# Side chain by side chain: a minibinder for a bacterial kinase

The target is a bacterial kinase with this sequence: MQLILLIGIQASGKSTFYKKRFVDTHIRINLDMLKTRHREWILFQACLEAKQPVVIDNTNPTKKDRSRYILPARSAGFRIIGYYFQTLVDDALSRNRRRDRGKVIPDRGIQATQAKLEPPSYEEGFDDLFTVSIAGRGSFSVCRI

The starting minibinder is: DEYAEDLQILAEHIAIVLKLQASQGNDKYIETLELFNKEFGRDDKANINVINFVKREVKEFVS

The predicted pose of the binder on its target:
Amino acid sequence: MQLILLIGIQASGKSTFYKKRFVDTHIRINLDMLKTRHREWILFQACLEAKQPVVIDNTNPTKKDRSRYILPARSAGFRIIGYYFQTLVDDALSRNRRRDRGKVIPDRGIQATQAKLEPPSYEEGFDDLFTVSIAGRGSFSVCRI
Amino acid sequence: DEYAEDLQILAEHIAIVLKLQASQGNDKYIETLELFNKEFGRDDKANINVINFVKREVKEFVS
């Protein structure tokens, strides 16, 4: 039983990382796709109850935001793994402008997320923490914190 | 269209969770499906397509 938290600004590579590593084994929870926190909560609780491995593919910028998933998942006996995306703001802004039209967000949204981003720490209840950087075309560099 | 592919993956994942609940030998999946139906059965055509796919998958699985 694993809860994977992806942590980073929009357009930082989180969804690509999910599709390359977790799509065959973990259900994706993504607020942009679900549209509301209530739908997210229904799916998240169903995953915990069914012991289904799950990835939280949201920005998750603050400790408060992350605790929403960590606390229930720990209570359900899930191992909690965090991936902290180190993508530069300027690179994320460029990637966002190249997204499909329905997925493009205002630059201010990315900048606002960067401004409130709190680095993750083991004190939050992570069993493992990693940094993630884009290493080249379609590849990632992943390092244990 | 990557957005349309992501919606299909979402629908498949919701169906997987409900089938897992249904396989547990209790009726909890019915409550979960009703919650999803209430939330997805609204104004958005993409959401209606998701829940219709999920309903079909669950009905076929439990038949």

Nothing here rests on measurement: every structure and every effect on binding is predicted.

## 1. F36->V

The binder's F36, in helix 2, rests against target I42 and L43. Is F36->V predicted to be better, worse or a tie?

Worse. Valine only grazes I42 and loses L43, so it is probably too small to cover this hydrophobic patch. The starting design remains the running best.

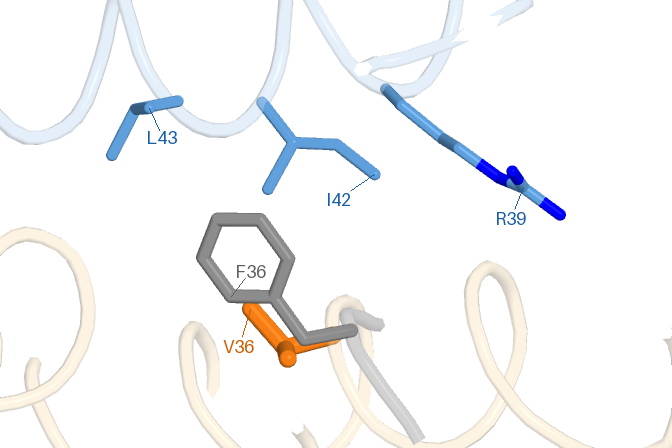
F36->V near target R39, I42 and L43, with the old side chain gray, the new one orange and target residues blue. Here and below, any dashes link polar atoms that lie close in one sampled model; only those that persist from model to model count as bonds in the text.

## 2. D6->Y

In binder helix 1, D6 forms salt bridges with target K19, R28 and K103 and touches M33. What is the expected outcome of D6->Y?

Probably much weaker binding. Tyrosine keeps the M33 contact but none of the salt bridges, suggesting that this positive cluster needs a negative partner.

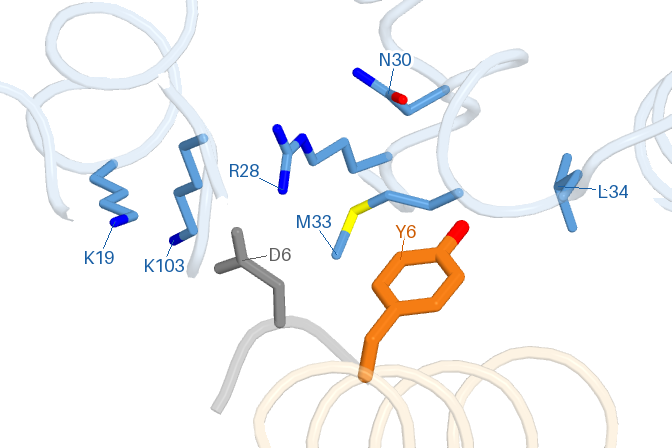
D6->Y among target K19, R28, M33 and K103.

## 3. L35->W

The binder's L35, in helix 2, lies against target I42. True or false: would L35->W outperform the running best?

False, it is predicted to underperform badly. The variant has no reliable pose, so crowding by the bulky tryptophan is only a guess.

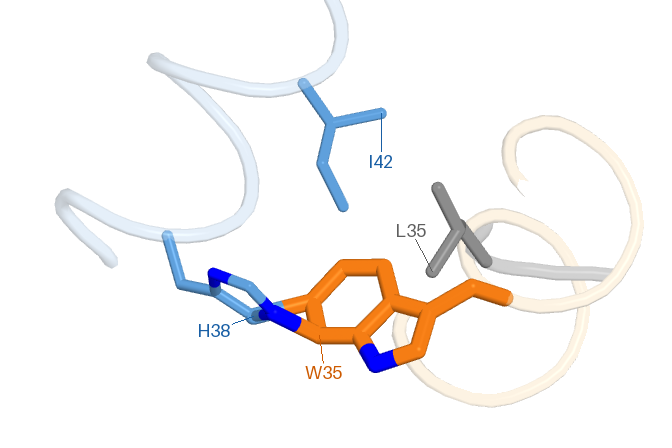
L35->W beside target H38 and I42.

## 4. V17->H

V17, in binder helix 1, nestles against target I27 and A46. Would V17->H disrupt binding?

Yes, severely, according to the prediction. The new contacts are too uncertain to describe, but a larger, polar ring plausibly fits poorly against these nonpolar residues.

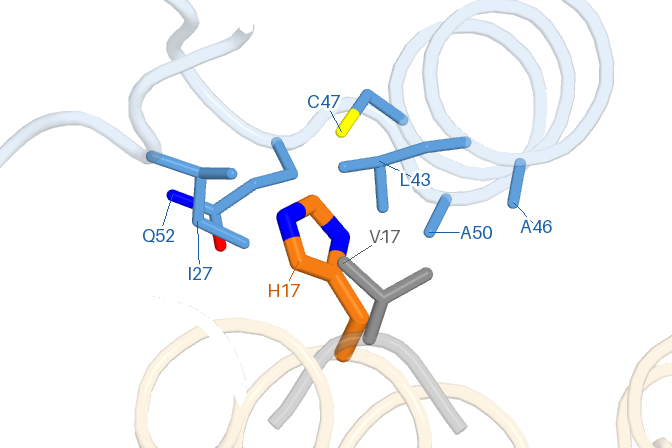
V17->H laid onto the earlier design's pose, near target I27, L43, A46 and C47.

## 5. Q21->L

The binder's Q21, in helix 1, just brushes target A46 and E49. Does predicted binding get worse or better with Q21->L?

Much better, most likely. Leucine settles against target E49 and A50, while binder V17 reaches target C47 and binder Q24 hydrogen-bonds to the backbone of A50. A nonpolar side chain seems to seat this stretch of helix more snugly. This design becomes the running best.

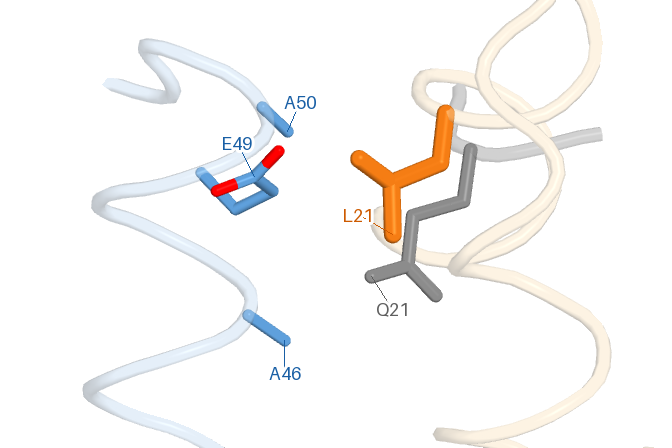
Q21->L facing target A46, E49 and A50.

## 6. L7->M

In the running best, L7 of helix 1 has no consistent target contact. How does L7->M stack up on predicted binding?

Roughly level. Methionine skims target M33, apparently too lightly to matter, and the design is set aside.

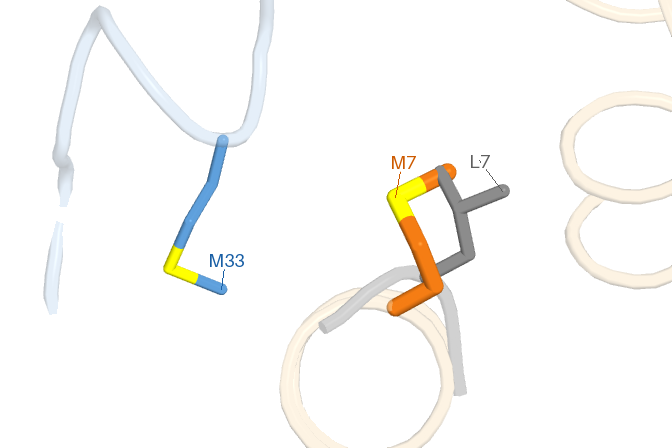
L7->M next to target M33.

## 7. L7->M and D43->G

Neither the binder's L7 nor its loop residue D43 holds a steady target contact. Do L7->M and D43->G together rate as better, worse or a tie?

Better, in the prediction, and both are carried forward. Neither new residue engages the target steadily, but N47 in binder helix 3 gains a hydrogen bond to target R39. Since L7->M alone ties, the gain points to D43->G, alone or in combination. Glycine may let the loop bend more favorably.

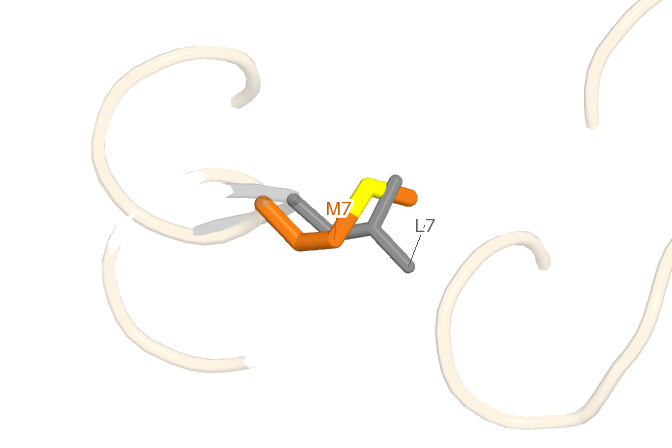
L7->M, with no target residue close enough to draw.

## 8. I9->L

I9, in binder helix 1, makes no lasting contact with the target. What should we expect from I9->L?

Probably improved binding. Leucine reaches target V23, binder E2 and D6 gain salt bridges to target K19, and binder Y3 meets target M33. Leucine branches farther from the backbone than isoleucine, which may suit both the helix and the approach to V23. The substitution joins the running best.

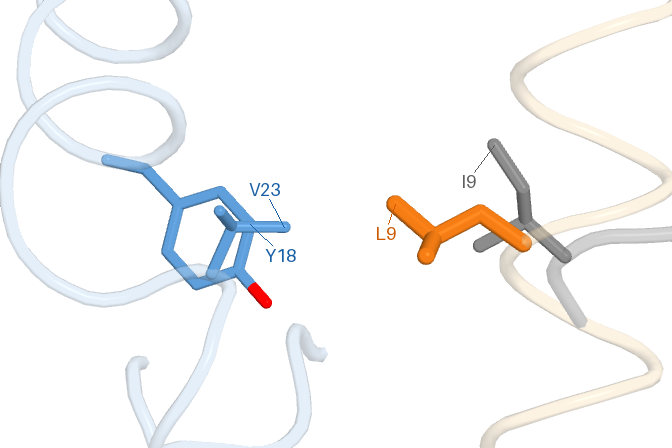
I9->L near target Y18 and V23.

## 9. H13->I

The binder's H13, in helix 1, lies against target I27 and R28 and hydrogen-bonds to the backbone of R28. Is it true that H13->I would beat the running best?

No, it is predicted to fall far short, and no dependable pose emerges. A branched, nonpolar side chain may be a poor neighbor for the polar backbone of this target strand.

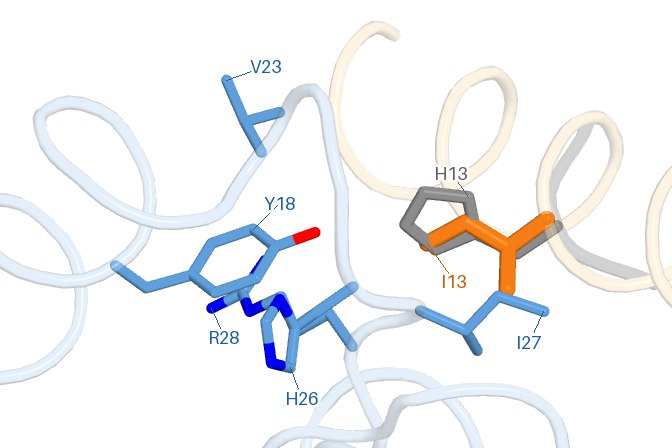
H13->I laid onto the earlier design's pose, beside target H26, I27 and R28.

## 10. M7->Y and L21->V

In binder helix 1, M7 now touches target M33, while L21 meets target E49 and A50. Would M7->Y with L21->V disrupt binding?

Yes, modelled binding drops sharply. Tyrosine still touches M33, but binder Y3 shifts from M33 to target G102 and K103, and valine only brushes target A46 and A50. Either disturbance could be responsible.

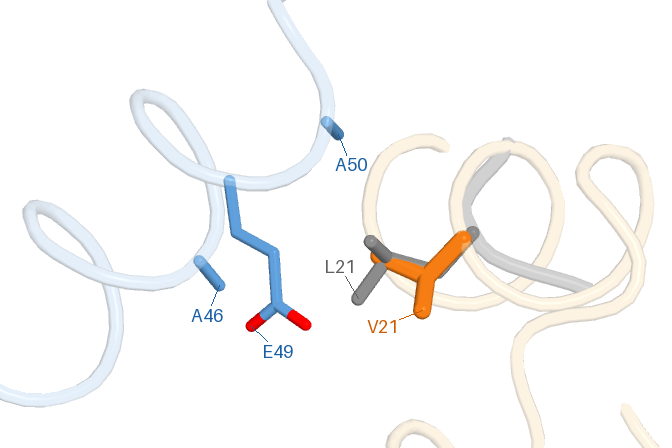
L21->V facing target A46, E49 and A50.

## 11. N26->R and F36->I

The binder's loop residue N26 hydrogen-bonds to target E49, and its F36 covers target I42 and L43. Does binding get worse or better with N26->R and F36->I?

Far worse, the prediction says. Arginine finds no steady partner despite its opposite charge to E49, and isoleucine hardly reaches I42. The thinner packing echoes design 1, though the two substitutions' effects cannot be separated.

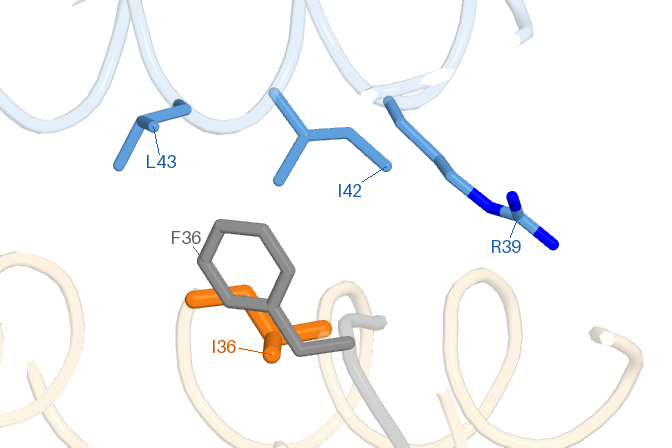
F36->I near target R39, I42 and L43.

## 12. E2->L and N26->Y

E2, in binder helix 1, forms salt bridges with target K19 and K103, close to the like charge of target D100. Binder N26 bonds to target E49. How do E2->L and N26->Y compare with the running best?

Far behind it in predicted binding. Leucine keeps only packing against K103, tyrosine has no stable contact, and binder D6 loses its bridges to target K19 and R28. Lost polar pairings at either site could explain the drop.

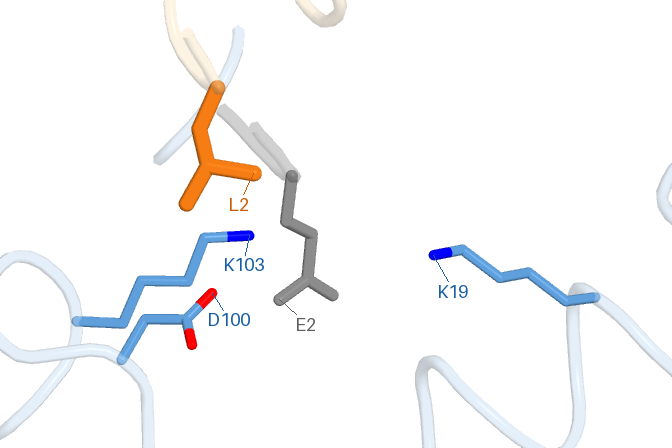
E2->L among target K19, D100 and K103.

## 13. L20->V

The binder's L20, in helix 1, touches target A50 and Q52. Is L20->V better, worse or a tie?

A predicted tie, so leucine stays. Valine keeps A50 and gives up Q52, which suggests that the Q52 contact contributes little.

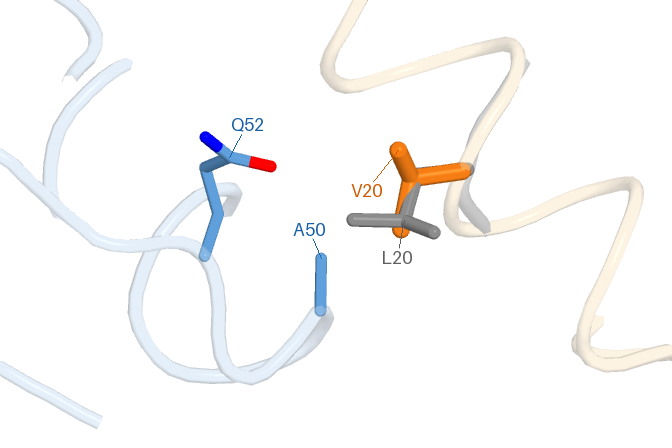
L20->V beside target A50 and Q52.

## 14. E39->Y

E39, in binder helix 2, packs against target H38 and R39, hydrogen-bonds to both and forms a salt bridge with R39. What is the expected effect of E39->Y?

Probably greatly diminished binding. Tyrosine retains the hydrogen bonds and reaches target I42, but loses the salt bridge and packing with R39. The missing negative charge is a likely cause.

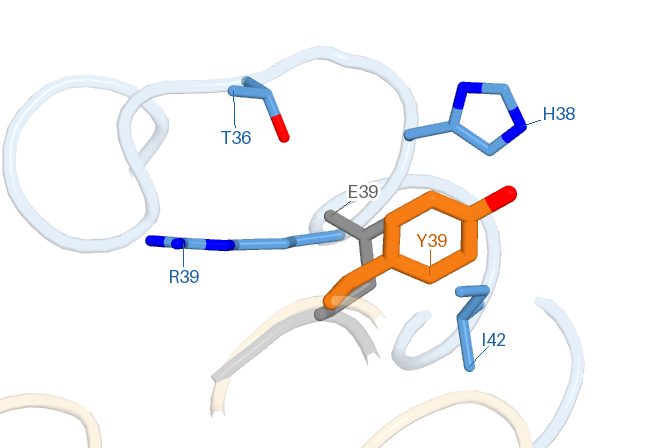
E39->Y near target H38, R39 and I42.

## 15. Y3->I and T32->S

The binder's Y3, in helix 1, leans on target M33, while its T32, in helix 2, grazes target I42 and A46. True or false: would Y3->I with T32->S outperform the running best?

False, the pair is predicted to do much worse. Isoleucine touches target G102 instead of M33, and serine retains only a faint contact with I42. Reduced nonpolar coverage at either position may be the cost.

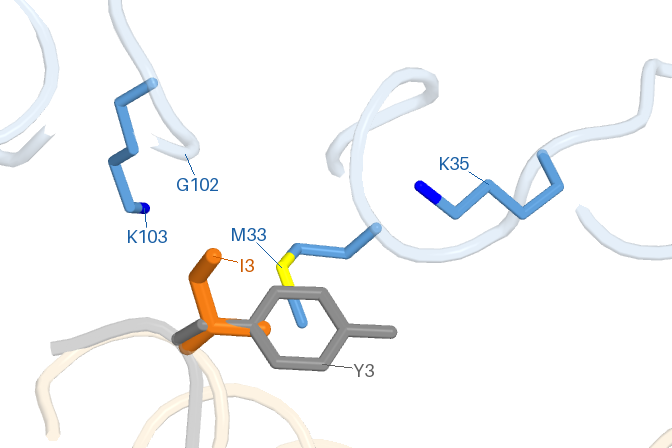
Y3->I near target M33, G102 and K103.

## 16. H13->N

Binder H13 sits on target I27 and R28, bonded to the latter's backbone. Would H13->N disrupt binding?

No, predicted binding looks undisturbed, and the running best stands. Asparagine keeps only the I27 contact, so the hydrogen bond appears dispensable. Isoleucine's trouble in design 9 is then more likely its shape or lack of polarity.

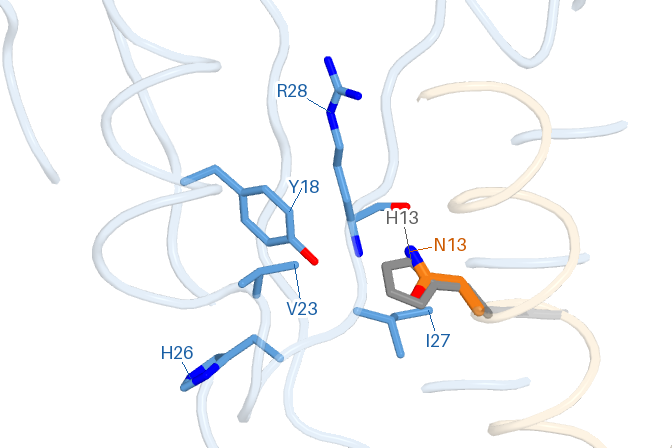
H13->N beside target V23, I27 and R28.

## 17. H13->N and K28->S

K28, in binder helix 2, packs against target E49 in a salt bridge, while binder H13 contacts target I27 and R28. Does predicted binding get worse or better with H13->N and K28->S?

Most likely neither, and the pair is not kept. Asparagine again holds I27, and serine hydrogen-bonds to E49, perhaps making up for the lost salt bridge.

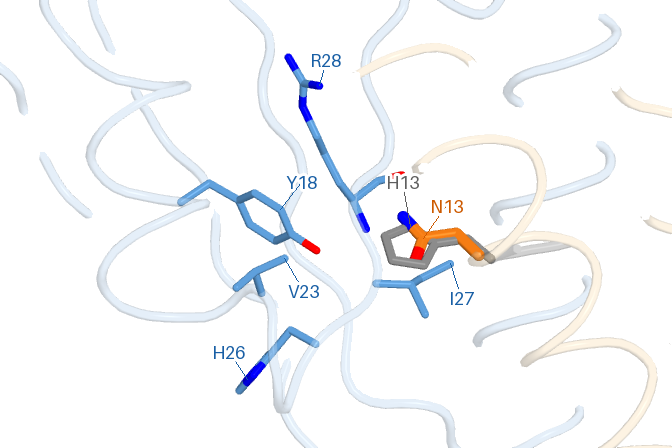
H13->N in the paired design, near target V23, I27 and R28.

## 18. Q24->K and F40->E

The binder's Q24, in helix 1, touches target A50 and bonds to its backbone. Binder F40, in helix 2, rests on target R39. How do Q24->K and F40->E stack up against the running best?

Far behind it, as modelled. Neither new residue holds a target contact, even though glutamate could in principle pair with R39. Either loss might account for the result.

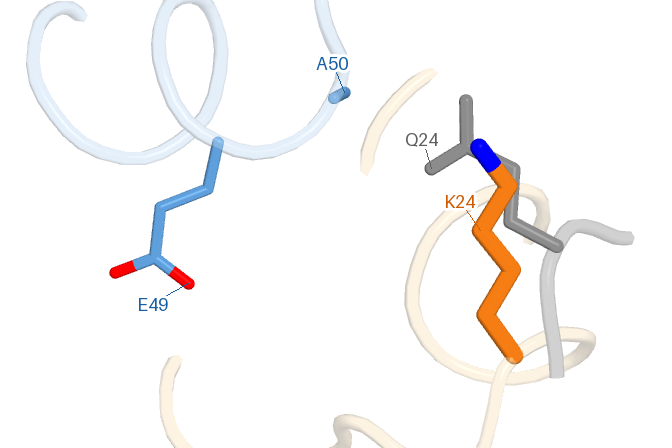
Q24->K near target E49 and A50.

## 19. Y3->L and D6->L

Binder Y3 and D6 both touch target M33, and D6 also bridges to target K19, R28 and K103. Do Y3->L and D6->L come out better, worse or tied?

Much worse, by prediction. L3 has no steady contact, and L6 keeps only M33. Removing the charge probably hurts, as in design 2, though Y3->L may contribute.

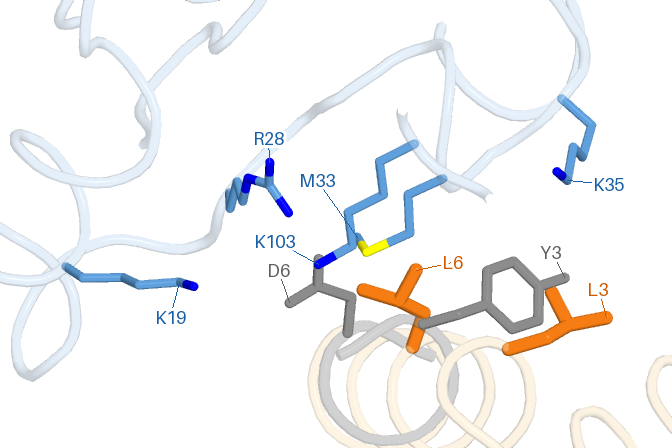
D6->L and Y3->L near target K19, R28, M33 and K103.

## What this target wants

The overall best is design 8, which carries L7->M, I9->L, Q21->L and D43->G. It is predicted to bind far better than the start, with a confidently modelled interface.

Its sequence is: DEYAEDMQLLAEHIAIVLKLLASQGNDKYIETLELFNKEFGRGDKANINVINFVKREVKEFVS

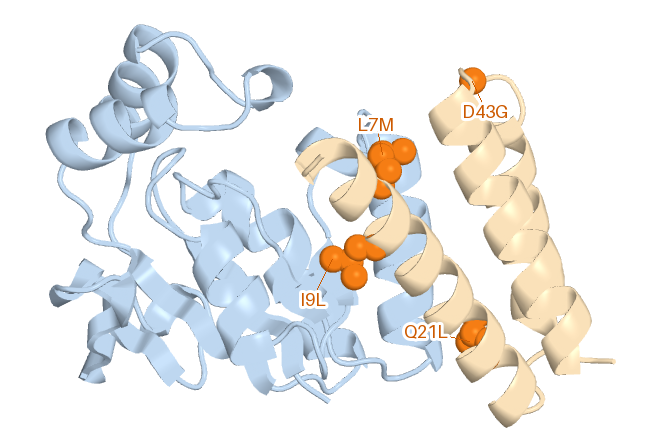
The final complex, with the target pale blue, the binder pale orange and side chains that differ from the start as orange spheres.

The predictions favor a nonpolar face on the binder. In helix 1, that means leucine at 9 against target V23, compact valine at 17 against target I27 and A46, and leucine at 21 against target E49 and A50. In helix 2, L35 and the aromatic F36 cover the patch formed by target I42 and L43.

Around that face, they favor acidic partners for the target's positive charges: binder D6 for target K19, R28 and K103, and binder E39 for target R39. Binder position 13 accepts polar histidine or asparagine, and glycine appears helpful at loop position 43. The binder's E2, Y3, Q24, N26 and F40 look worth keeping, though each is changed only alongside another residue. Its positions 7, 20 and 28 show some tolerance.

The binder changes to avoid, by these predictions, are removing the charge at 6 or 39, shrinking F36, and placing isoleucine at 13, histidine at 17 or tryptophan at 35.